Fitting a minibinder to an SRPBCC family protein

An arginine sits on a strand of this target, an SRPBCC family protein, offering both a positive charge and a long stem to pack against. Much of the remaining site is oily, lined with methionines and phenylalanines.

The target sequence is: MKYTCEITIDLPRDRMVAILDNPENMKHWQRGLESYKQISGQPRQEGAQMELAYQMGKRHLVMVETLIKYNPPHELHTTYDTKGVHNIQKNYFKEVDANTSKWISESEFQFSSFGMKLMGWLMPGAFRKQSQKYLEDFKRFAETGESVAGQ

The binder, a 93-residue protein with three helices, starts as: KSIIDRNIEGMKKVLDDLEVPAEKSGYKKELSAILKGLKILYKAFVKYVYKAARSGILSRKEAEKLSEDFLQFLEDIAIMFFLYFLDSSNDDN

Structure prediction before any mutation:
């Protein structure tokens, strides 16, 4: 499952990418994030891994983020792994003008189980729409400081 | 408790854990329909698994494997519900 989302952010590219590249900011635009920790390699080193912990109601989900390409302010690429799910996230950043940037997010989800593949087939476009809302929450945080934390 | 009974308890717990995320999701209608279907499958499994084992249609090991596979199937669905639930927006399709 592959899709692309984009969003225009009213900040210079270097500033937008610096906000995005700071893991302390993730809780402000990623709903449900409880914690993160470096588990392998050094921060911002290609191949480095970070564990992300999320909560949904009474359930917890842990993902491992792997940094694949570190080339700010032009691109940042990561993968995310949890049980039965592999996500490839390629991020490209364009200058629109001196005070406006565009984030182009390319996403691929690979599911290893029949149940997950069935869910993807039953709800086409759900992940793209969800990804677009993450981009919108980031835009709001980056431009105004409005956070999803504590909601 | 038997392996099958423990797996049936796990299935019920997974289904119960999905009630709130399904109701609160921006995909409430779709997720609620899927959850209802999963509950129907769960009830059928509970009703018939031991009958199939007693009749010899399934060996005990086959019934245990089926219960493990069904629980794993529900757990995989729960991960997908989780991925959809993190956005509590009502702006769905």
């Amino acid at each position: 499952m592959k899709y692309t989302c984009e969003i225009t952010i009213d900040l210079p590219r270097d500033r937008m990418v610096a906000i995005l590249d700071n893991p302390e900011n993730m809780k402000h635009w990623q709903r449900g994030l409880e914690s993160y920790k470096q588990i392998s390699g050094q921060p911002r080193q290609e191949g480095a891994q970070m564990e992300l912990a999320y909560q949904m109601g009474k359930r917890h989900l842990v993902m491992v983020e792997t940094l694949i390409k570190y080339n700010p302010p032009h691109e940042l690429h990561t993968t995310y792994d949890t049980k039965g799910v592999h996500n490839i996230q390629k991020n490209y950043f364009k200058e629109v003008d001196a005070n406006t940037s565009k984030w182009i997010s390319e996403s691929e989800f690979q599911f290893s189980s029949f149940g997950m593949k069935l869910m993807g087939w039953l709800m086409p476009g759900a992940f793209r729409k969800q990804s677009q809302k993450y981009l919108e929450d980031f835009k709001r945080f980056a431009e105004t400081g409005e956070s999803v934390a504590g909601q | 408790k038997s392996i099958i009974d423990r797996n049936i308890e796990g299935m019920k717990k997974v289904l119960d854990d999905l009630e709130v995320p399904a109701e609160k999701s921006g995909y409430k209608k779709e997720l609620s329909a899927i959850l209802k279907g999963l509950k129907i499958l769960y009830k059928a499994f509970v009703k018939y698994v031991y009958k199939a084992a007693r009749s010899g249609i399934l060996s005990r090991k086959e019934a245990e494997k089926l219960s493990e596979d069904f629980l794993q199937f529900l757990e995989d669905i729960a991960i997908m519900f989780f991925l959809y639930f993190l956005d509590s927006s009502n702006d769905d399709n």

All structures and binding effects here are computed, and none has been measured. Each mutant carries substitutions in the binder and is compared with the running best, initially the starting design.

The first mutant combines Phe73→Gln and Asp92→Gln. Phe73, on the third helix, rests against target Phe114 and Gly115, while Asp92 in the tail has no steady partner. If the binder undergoes both, its complex is predicted to form far less readily. No reliable pose emerges. Putting a polar amide against an oily patch is a plausible cause, though neither substitution is tested alone.

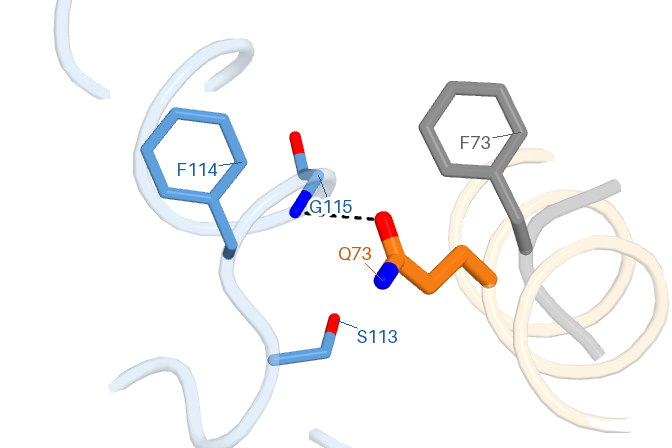
Phe73→Gln near target Ser113, Phe114 and Gly115, with the old side chain gray, the new one orange and the target's residues blue. Dashes in these pictures mark polar contacts in a single prediction; only those that persist from model to model count as bonds in the text.

Next come Met80→Leu, Phe82→His, Phe85→Tyr and Ser89→Tyr. Met80 nestles among target Phe111, Met116, Met119 and Phe127, Phe82 meets target Met56, and the others make no lasting contact. Should these be made, predicted recognition deteriorates sharply. The binder cannot be placed confidently, perhaps because hydrophobic packing is disturbed at both 80 and 82.

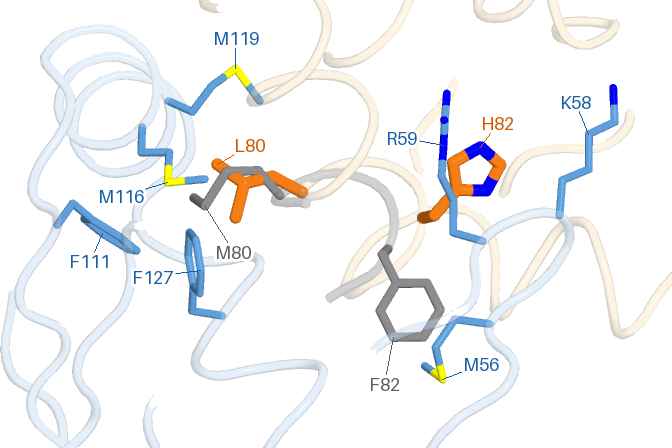
Met80→Leu and Phe82→His with target Met56, Phe111, Met116, Met119 and Phe127.

Ala78→Leu enlarges a third-helix residue that only grazes target Arg59. For modelled binding, it is about neutral. Leucine lies against the arginine and binder Asp87 gains a backbone hydrogen bond to target Gln130, but binder Asp76 loses its packing against target Ser113. These changes may cancel, and the substitution is not kept.

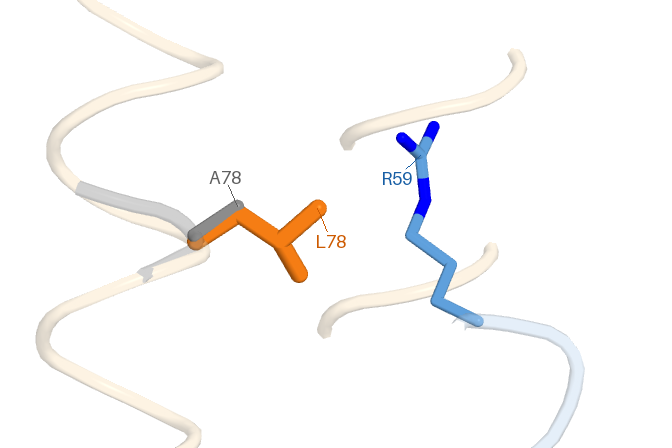
Ala78→Leu beside target Arg59.

Met80→Tyr changes only the residue lodged among the target's methionines and phenylalanines. Given this substitution, the binder is expected to bind far worse. There is no dependable pose, but a rigid ring with a polar tip probably fits poorly where a flexible methionine could bend into place.

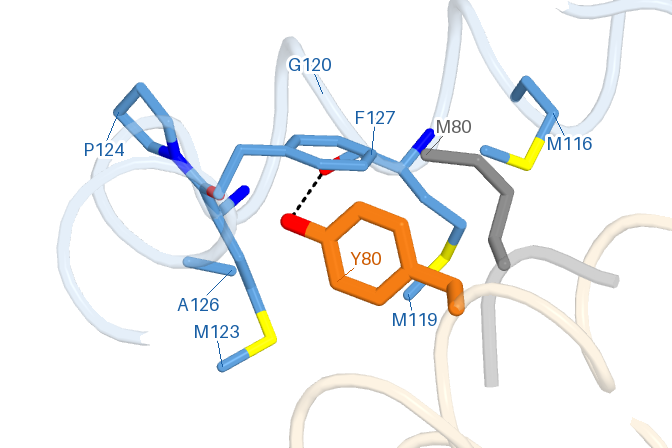
Met80→Tyr among target Met116, Met119, Met123 and Phe127.

Val14→Trp alters a first-helix residue that just brushes target Arg59. With it, the complex is predicted to form less readily. The binder's placement becomes uncertain, so contacts cannot explain the result, although tryptophan may simply be too bulky here.

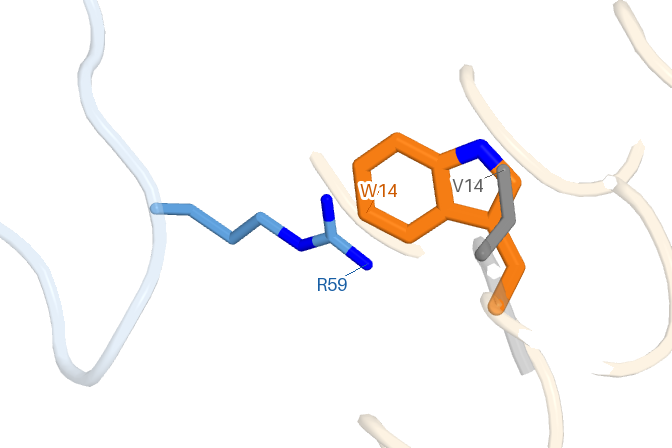
Val14→Trp near target Arg59.

Asp17→Val and Gln72→Met replace a salt bridge partner of target Arg59 and a hydrogen bond partner of target Lys83, respectively. Should both be made, computed recognition deteriorates greatly, leaving no trustworthy pose. Neither hydrophobic side chain can reproduce those polar links, which may explain their joint cost.

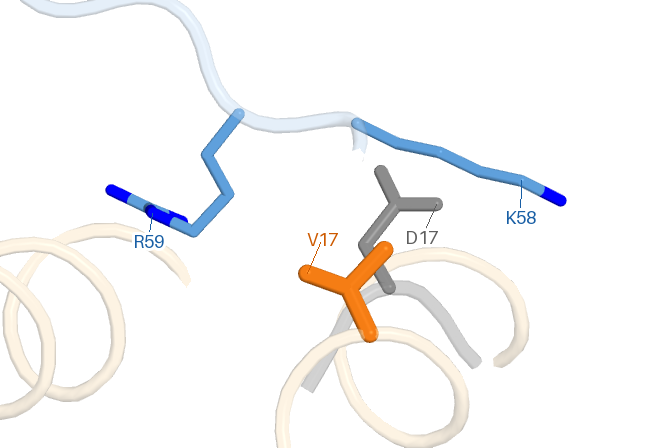
Asp17→Val beside target Lys58 and Arg59.

Another mutant carries Tyr27→Arg, Glu30→Gln, Ala78→Ser and Tyr84→Phe. Tyr27, in a loop, touches target Met123, Ala126 and Lys129, and Glu30 also meets Met123. Ala78 is near target Arg59, while Tyr84 covers target Met119, Met123, Ala126 and Phe127. For predicted binding, the set is detrimental. Gln30 retains its contact and Phe84 meets target Phe109 and Phe127, but Arg27 brings a positive charge near target Lys129. Ser78 hydrogen bonds to Arg59, which loses its salt bridge with binder Asp17. Repulsion and the lost bridge may outweigh the gains.

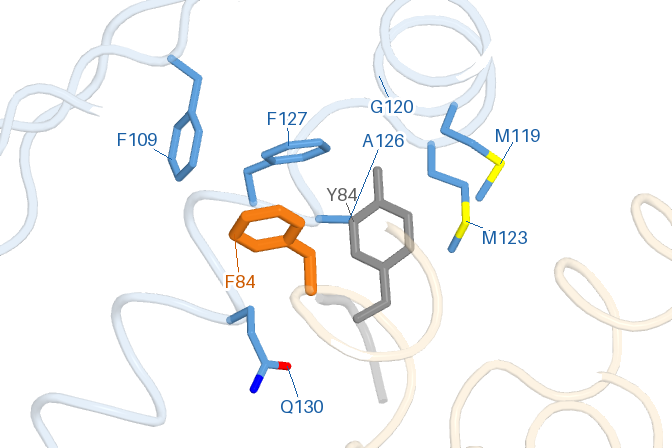
Tyr84→Phe with target Phe109, Met119, Met123, Ala126 and Phe127.

Asp17→Tyr and Leu86→Ile change residues that pair with target Arg59 and lean on target Tyr54, respectively. Given both, the binder is expected to bind worse. Tyr17 still lies along the arginine but forms no salt bridge, and Ile86 loses Tyr54, only skimming target Arg31, Met56 and Leu61. Either loss could be responsible.

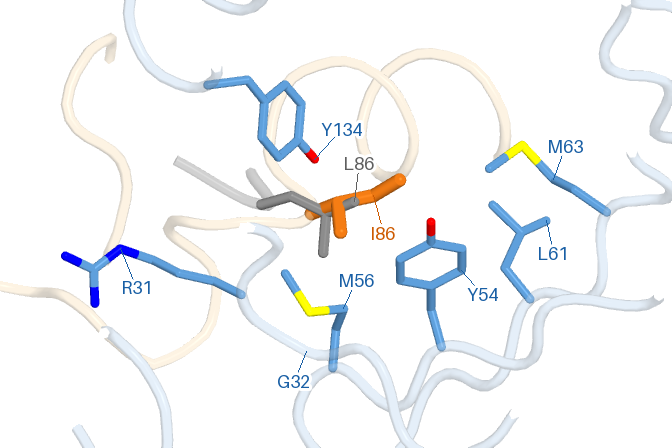
Leu86→Ile among target Arg31, Tyr54, Met56 and Leu61.

Phe82→Ile replaces a third-helix ring that contacts target Met56. If the binder undergoes this substitution, the complex is predicted to form more readily, making this mutant the running best. Isoleucine keeps Met56 and adds target Arg59 and Leu61, and binder Leu83 now reaches Leu61 too. A compact, branched side chain seems to sit against these strands more snugly than a flat ring.

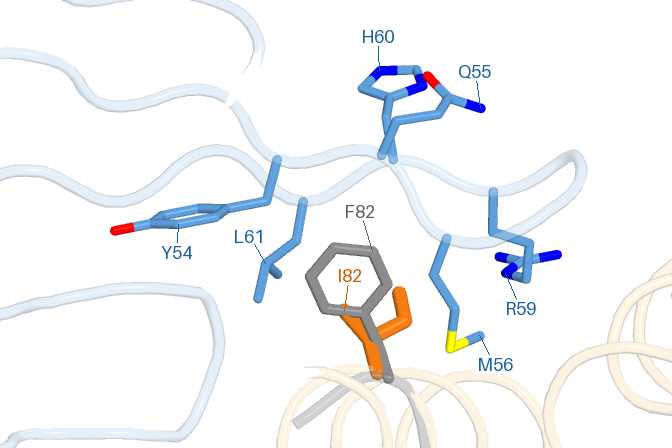
Phe82→Ile with target Tyr54, Met56, Arg59 and Leu61.

Pro21→Val and Phe85→Ala, on the first and third helices, replace residues that both touch target Met56 in the running best. Should they be made, modelled recognition improves, and both carry forward. The new residues retain Met56, Val21 also reaches target Arg59, and binder Tyr84 gains a backbone hydrogen bond to target Gln130. Removing proline may steady the helix, and alanine may ease crowding, but their contributions cannot be separated.

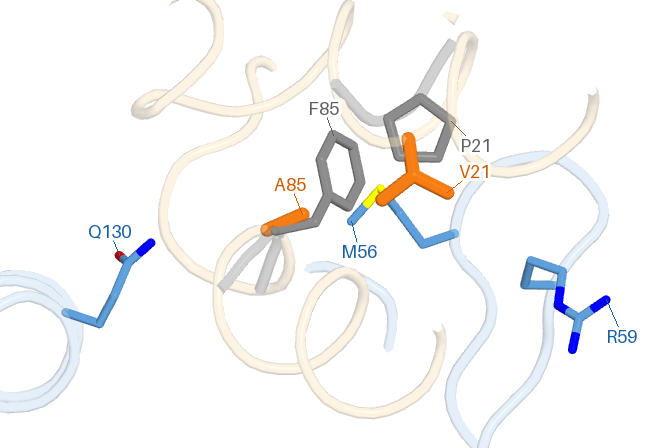
Pro21→Val and Phe85→Ala with target Met56, Arg59 and Gln130.

Glu75→Asp comes with Asp87→Gly. Glu75 forms a salt bridge with target Arg59. Asp87 touches target Lys133 and Tyr134 and hydrogen bonds to the latter's backbone, but lies near the like charge of target Asp137. For predicted binding, the pair is roughly neutral, and it is not kept. Asp75 preserves the bridge, while Gly87 makes only glancing contact. Relief from repulsion may offset the lost interactions.

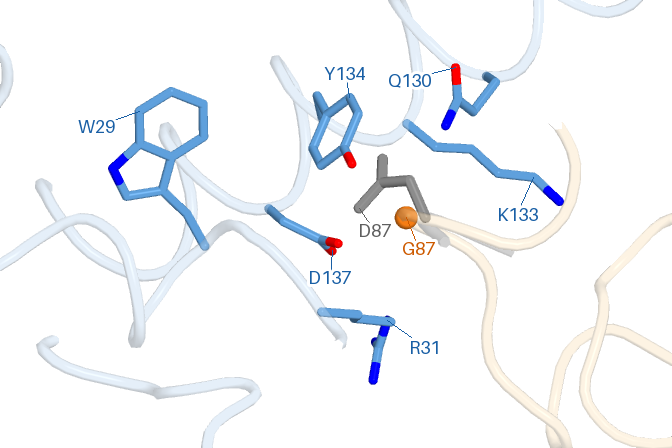
Asp87→Gly near target Gln130, Lys133, Tyr134 and Asp137.

Leu31→Ala trims a second-helix residue that rests on target Met123. Given this substitution, the binder is expected to bind worse. Alanine makes no steady contact, which suggests that leucine's length is needed to reach the methionine.

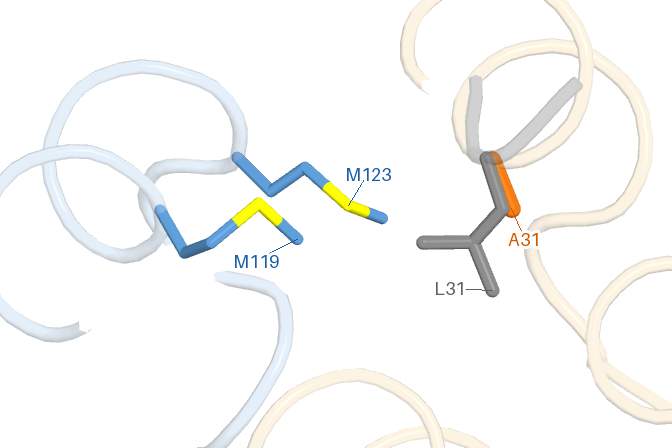
Leu31→Ala near target Met119 and Met123.

Gln72→Glu and Phe81→Glu alter the hydrogen bond partner of target Lys83 and a ring lying on target Met119. With both, the complex is predicted to form far less readily. Glu72 makes a salt bridge with Lys83, but Glu81 loses touch with the target, and binder Asp76 and Ile79 lose packing against target Ser113 and Leu61, respectively. The new bridge probably cannot repay the cost of placing a charge beside an oily surface.

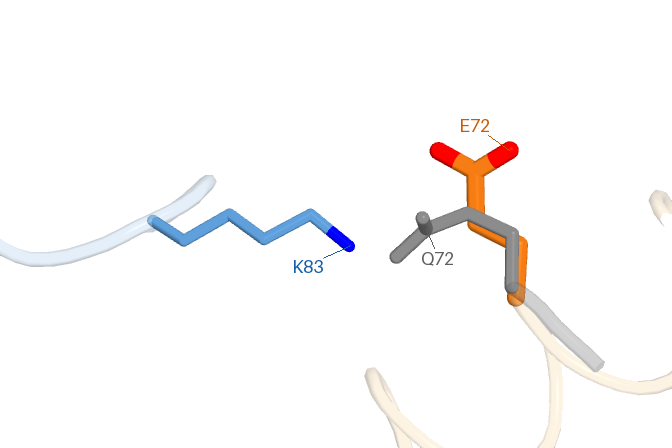
Gln72→Glu beside target Lys83.

Val21→Glu, Ile77→Phe, Leu86→Phe and Asp91→Glu arrive together. Val21 touches target Met56 and Arg59, Ile77 sits against target Gly115 and Met119, Leu86 meets target Tyr54, and Asp91 now lacks a steady partner. Should all be made, computed recognition deteriorates severely. No pose is convincing, so crowding by the rings or a misplaced charge at 21 can only be suspected.

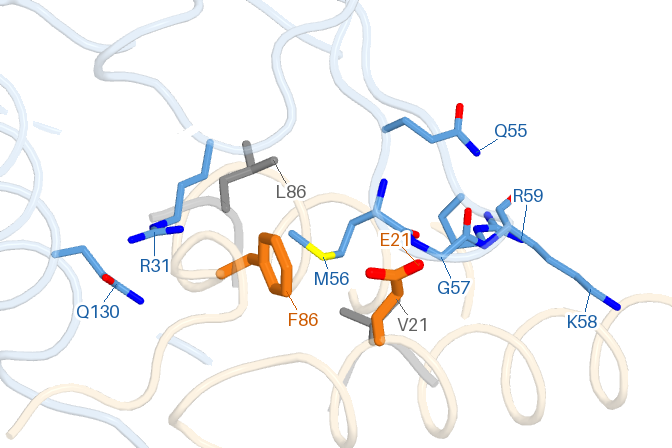
Leu86→Phe and Val21→Glu, laid onto the earlier design's pose, with target Arg31, Met56, Arg59 and Gln130.

Asp17→Pro and Leu31→Tyr revisit the salt bridge to target Arg59 and the contact with target Met123. For predicted binding, they are strongly detrimental, and the binder has no clear placement. Proline removes the charge and may distort the first helix, while tyrosine may be too large for its spot.

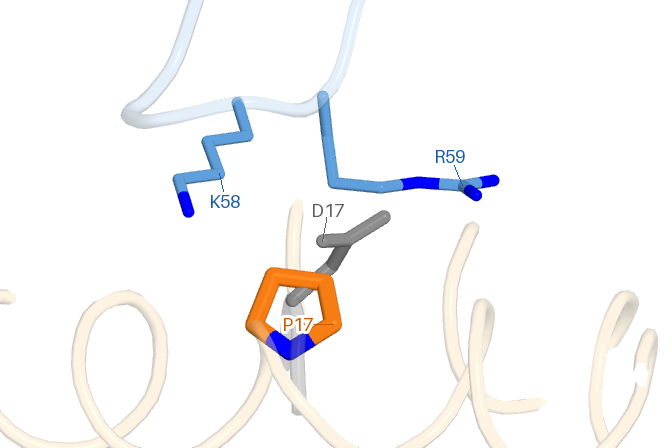
Asp17→Pro beside target Lys58 and Arg59.

The next mutant combines Glu75→Thr, Tyr84→Ile, Asp87→Gly and Asp91→Tyr. Glu75 pairs with target Arg59, and Tyr84 spans target Met119, Met123, Ala126 and Phe127, hydrogen bonding to the Met119 backbone. Asp87 touches target Lys133 and Tyr134, and Asp91 is free. Given these substitutions, the binder is expected to bind better, and it becomes the running best. Ile84 gives up Met119 but keeps the other packing, Thr75 and Gly87 scarcely reach the target, and Tyr91 stays free. Binder Leu83 gains a backbone hydrogen bond to target Gln130, and binder Lys24 meets target Gly57. Smaller side chains may let the helix settle better, though no single substitution can be credited.

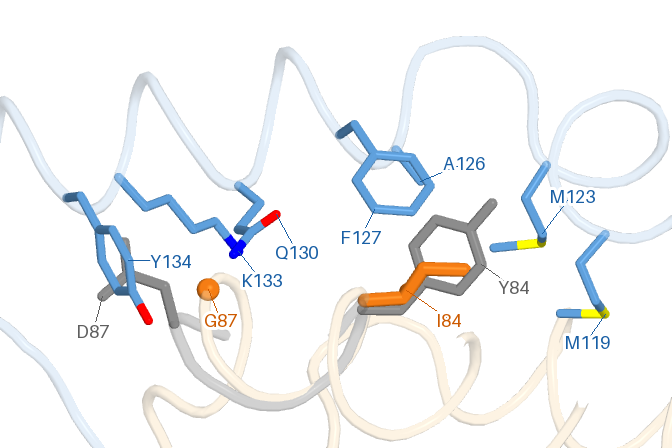
Tyr84→Ile and Asp87→Gly with target Met123, Ala126, Phe127, Gln130, Lys133 and Tyr134.

Ile77→Ala and Ile84→Tyr change one residue lying on target Gly115 and Met119 and another on target Met123, Ala126 and Phe127. If the binder undergoes both, the complex is predicted to form far less readily. The binder shifts: Ala77 loses Gly115, Tyr84 misses Phe127, and binder Tyr27 and Glu30 leave Met123. Since earlier running bests accommodate Tyr84, suspicion falls on the gap left at 77, though it is not tested alone.

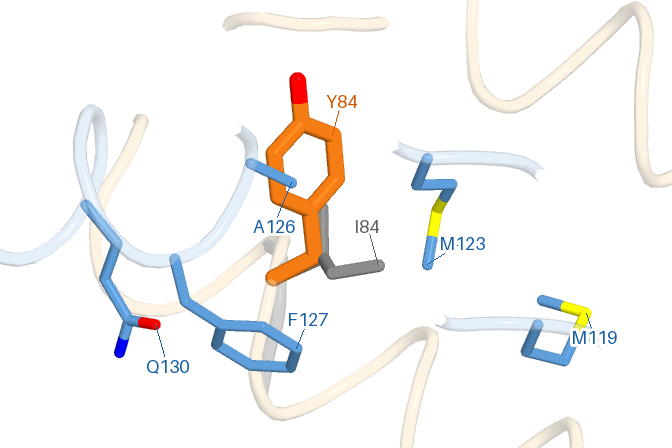
Ile84→Tyr among target Met119, Met123, Ala126 and Phe127.

The best design overall carries Pro21→Val, Glu75→Thr, Phe82→Ile, Tyr84→Ile, Phe85→Ala, Asp87→Gly and Asp91→Tyr. It is predicted to bind far better than the start, with a confidently modelled interface.

Its sequence is: KSIIDRNIEGMKKVLDDLEVVAEKSGYKKELSAILKGLKILYKAFVKYVYKAARSGILSRKEAEKLSEDFLQFLTDIAIMFILIALGSSNYDN

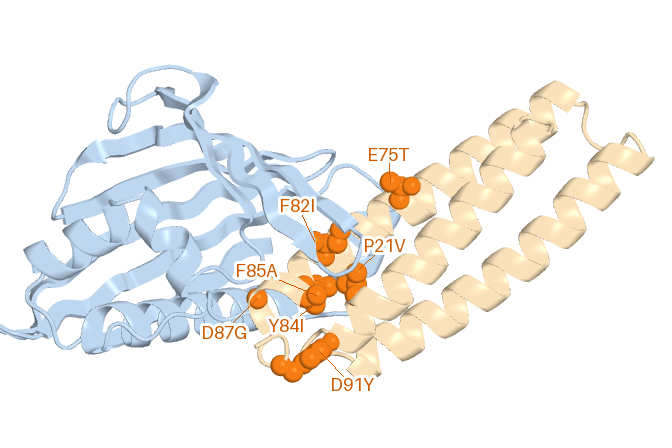
The whole final complex, with the target pale blue, the binder pale orange and side chains that differ from the start as orange spheres.

The predictions favor a binder whose third helix presents a well-fitted hydrophobic face. Its Phe73, Ile77, Met80, Phe81 and Ile84 cover the target's oily stretch from Phe114 to Phe127, helped by a side chain as long as leucine at binder position 31. Against the target's strands, they favor isoleucine over phenylalanine at binder position 82, the only gain traced to a single substitution. Binder Val21, Ala85 and Leu86 surround target Met56.

Among polar contacts, the favored designs keep binder Asp17 paired with target Arg59, binder Gln72 with target Lys83 and binder Asp76 with target Ser113, whereas the binder's acids at 75 and 87 appear dispensable. The predictions argue directly against tyrosine at binder position 80, tryptophan at 14 and alanine at 31. Less certainly, because the evidence comes from combined substitutions, they also discourage polar side chains at 73 and 81, resizing Ile77, removing Asp17 and bringing a positive charge near target Lys129.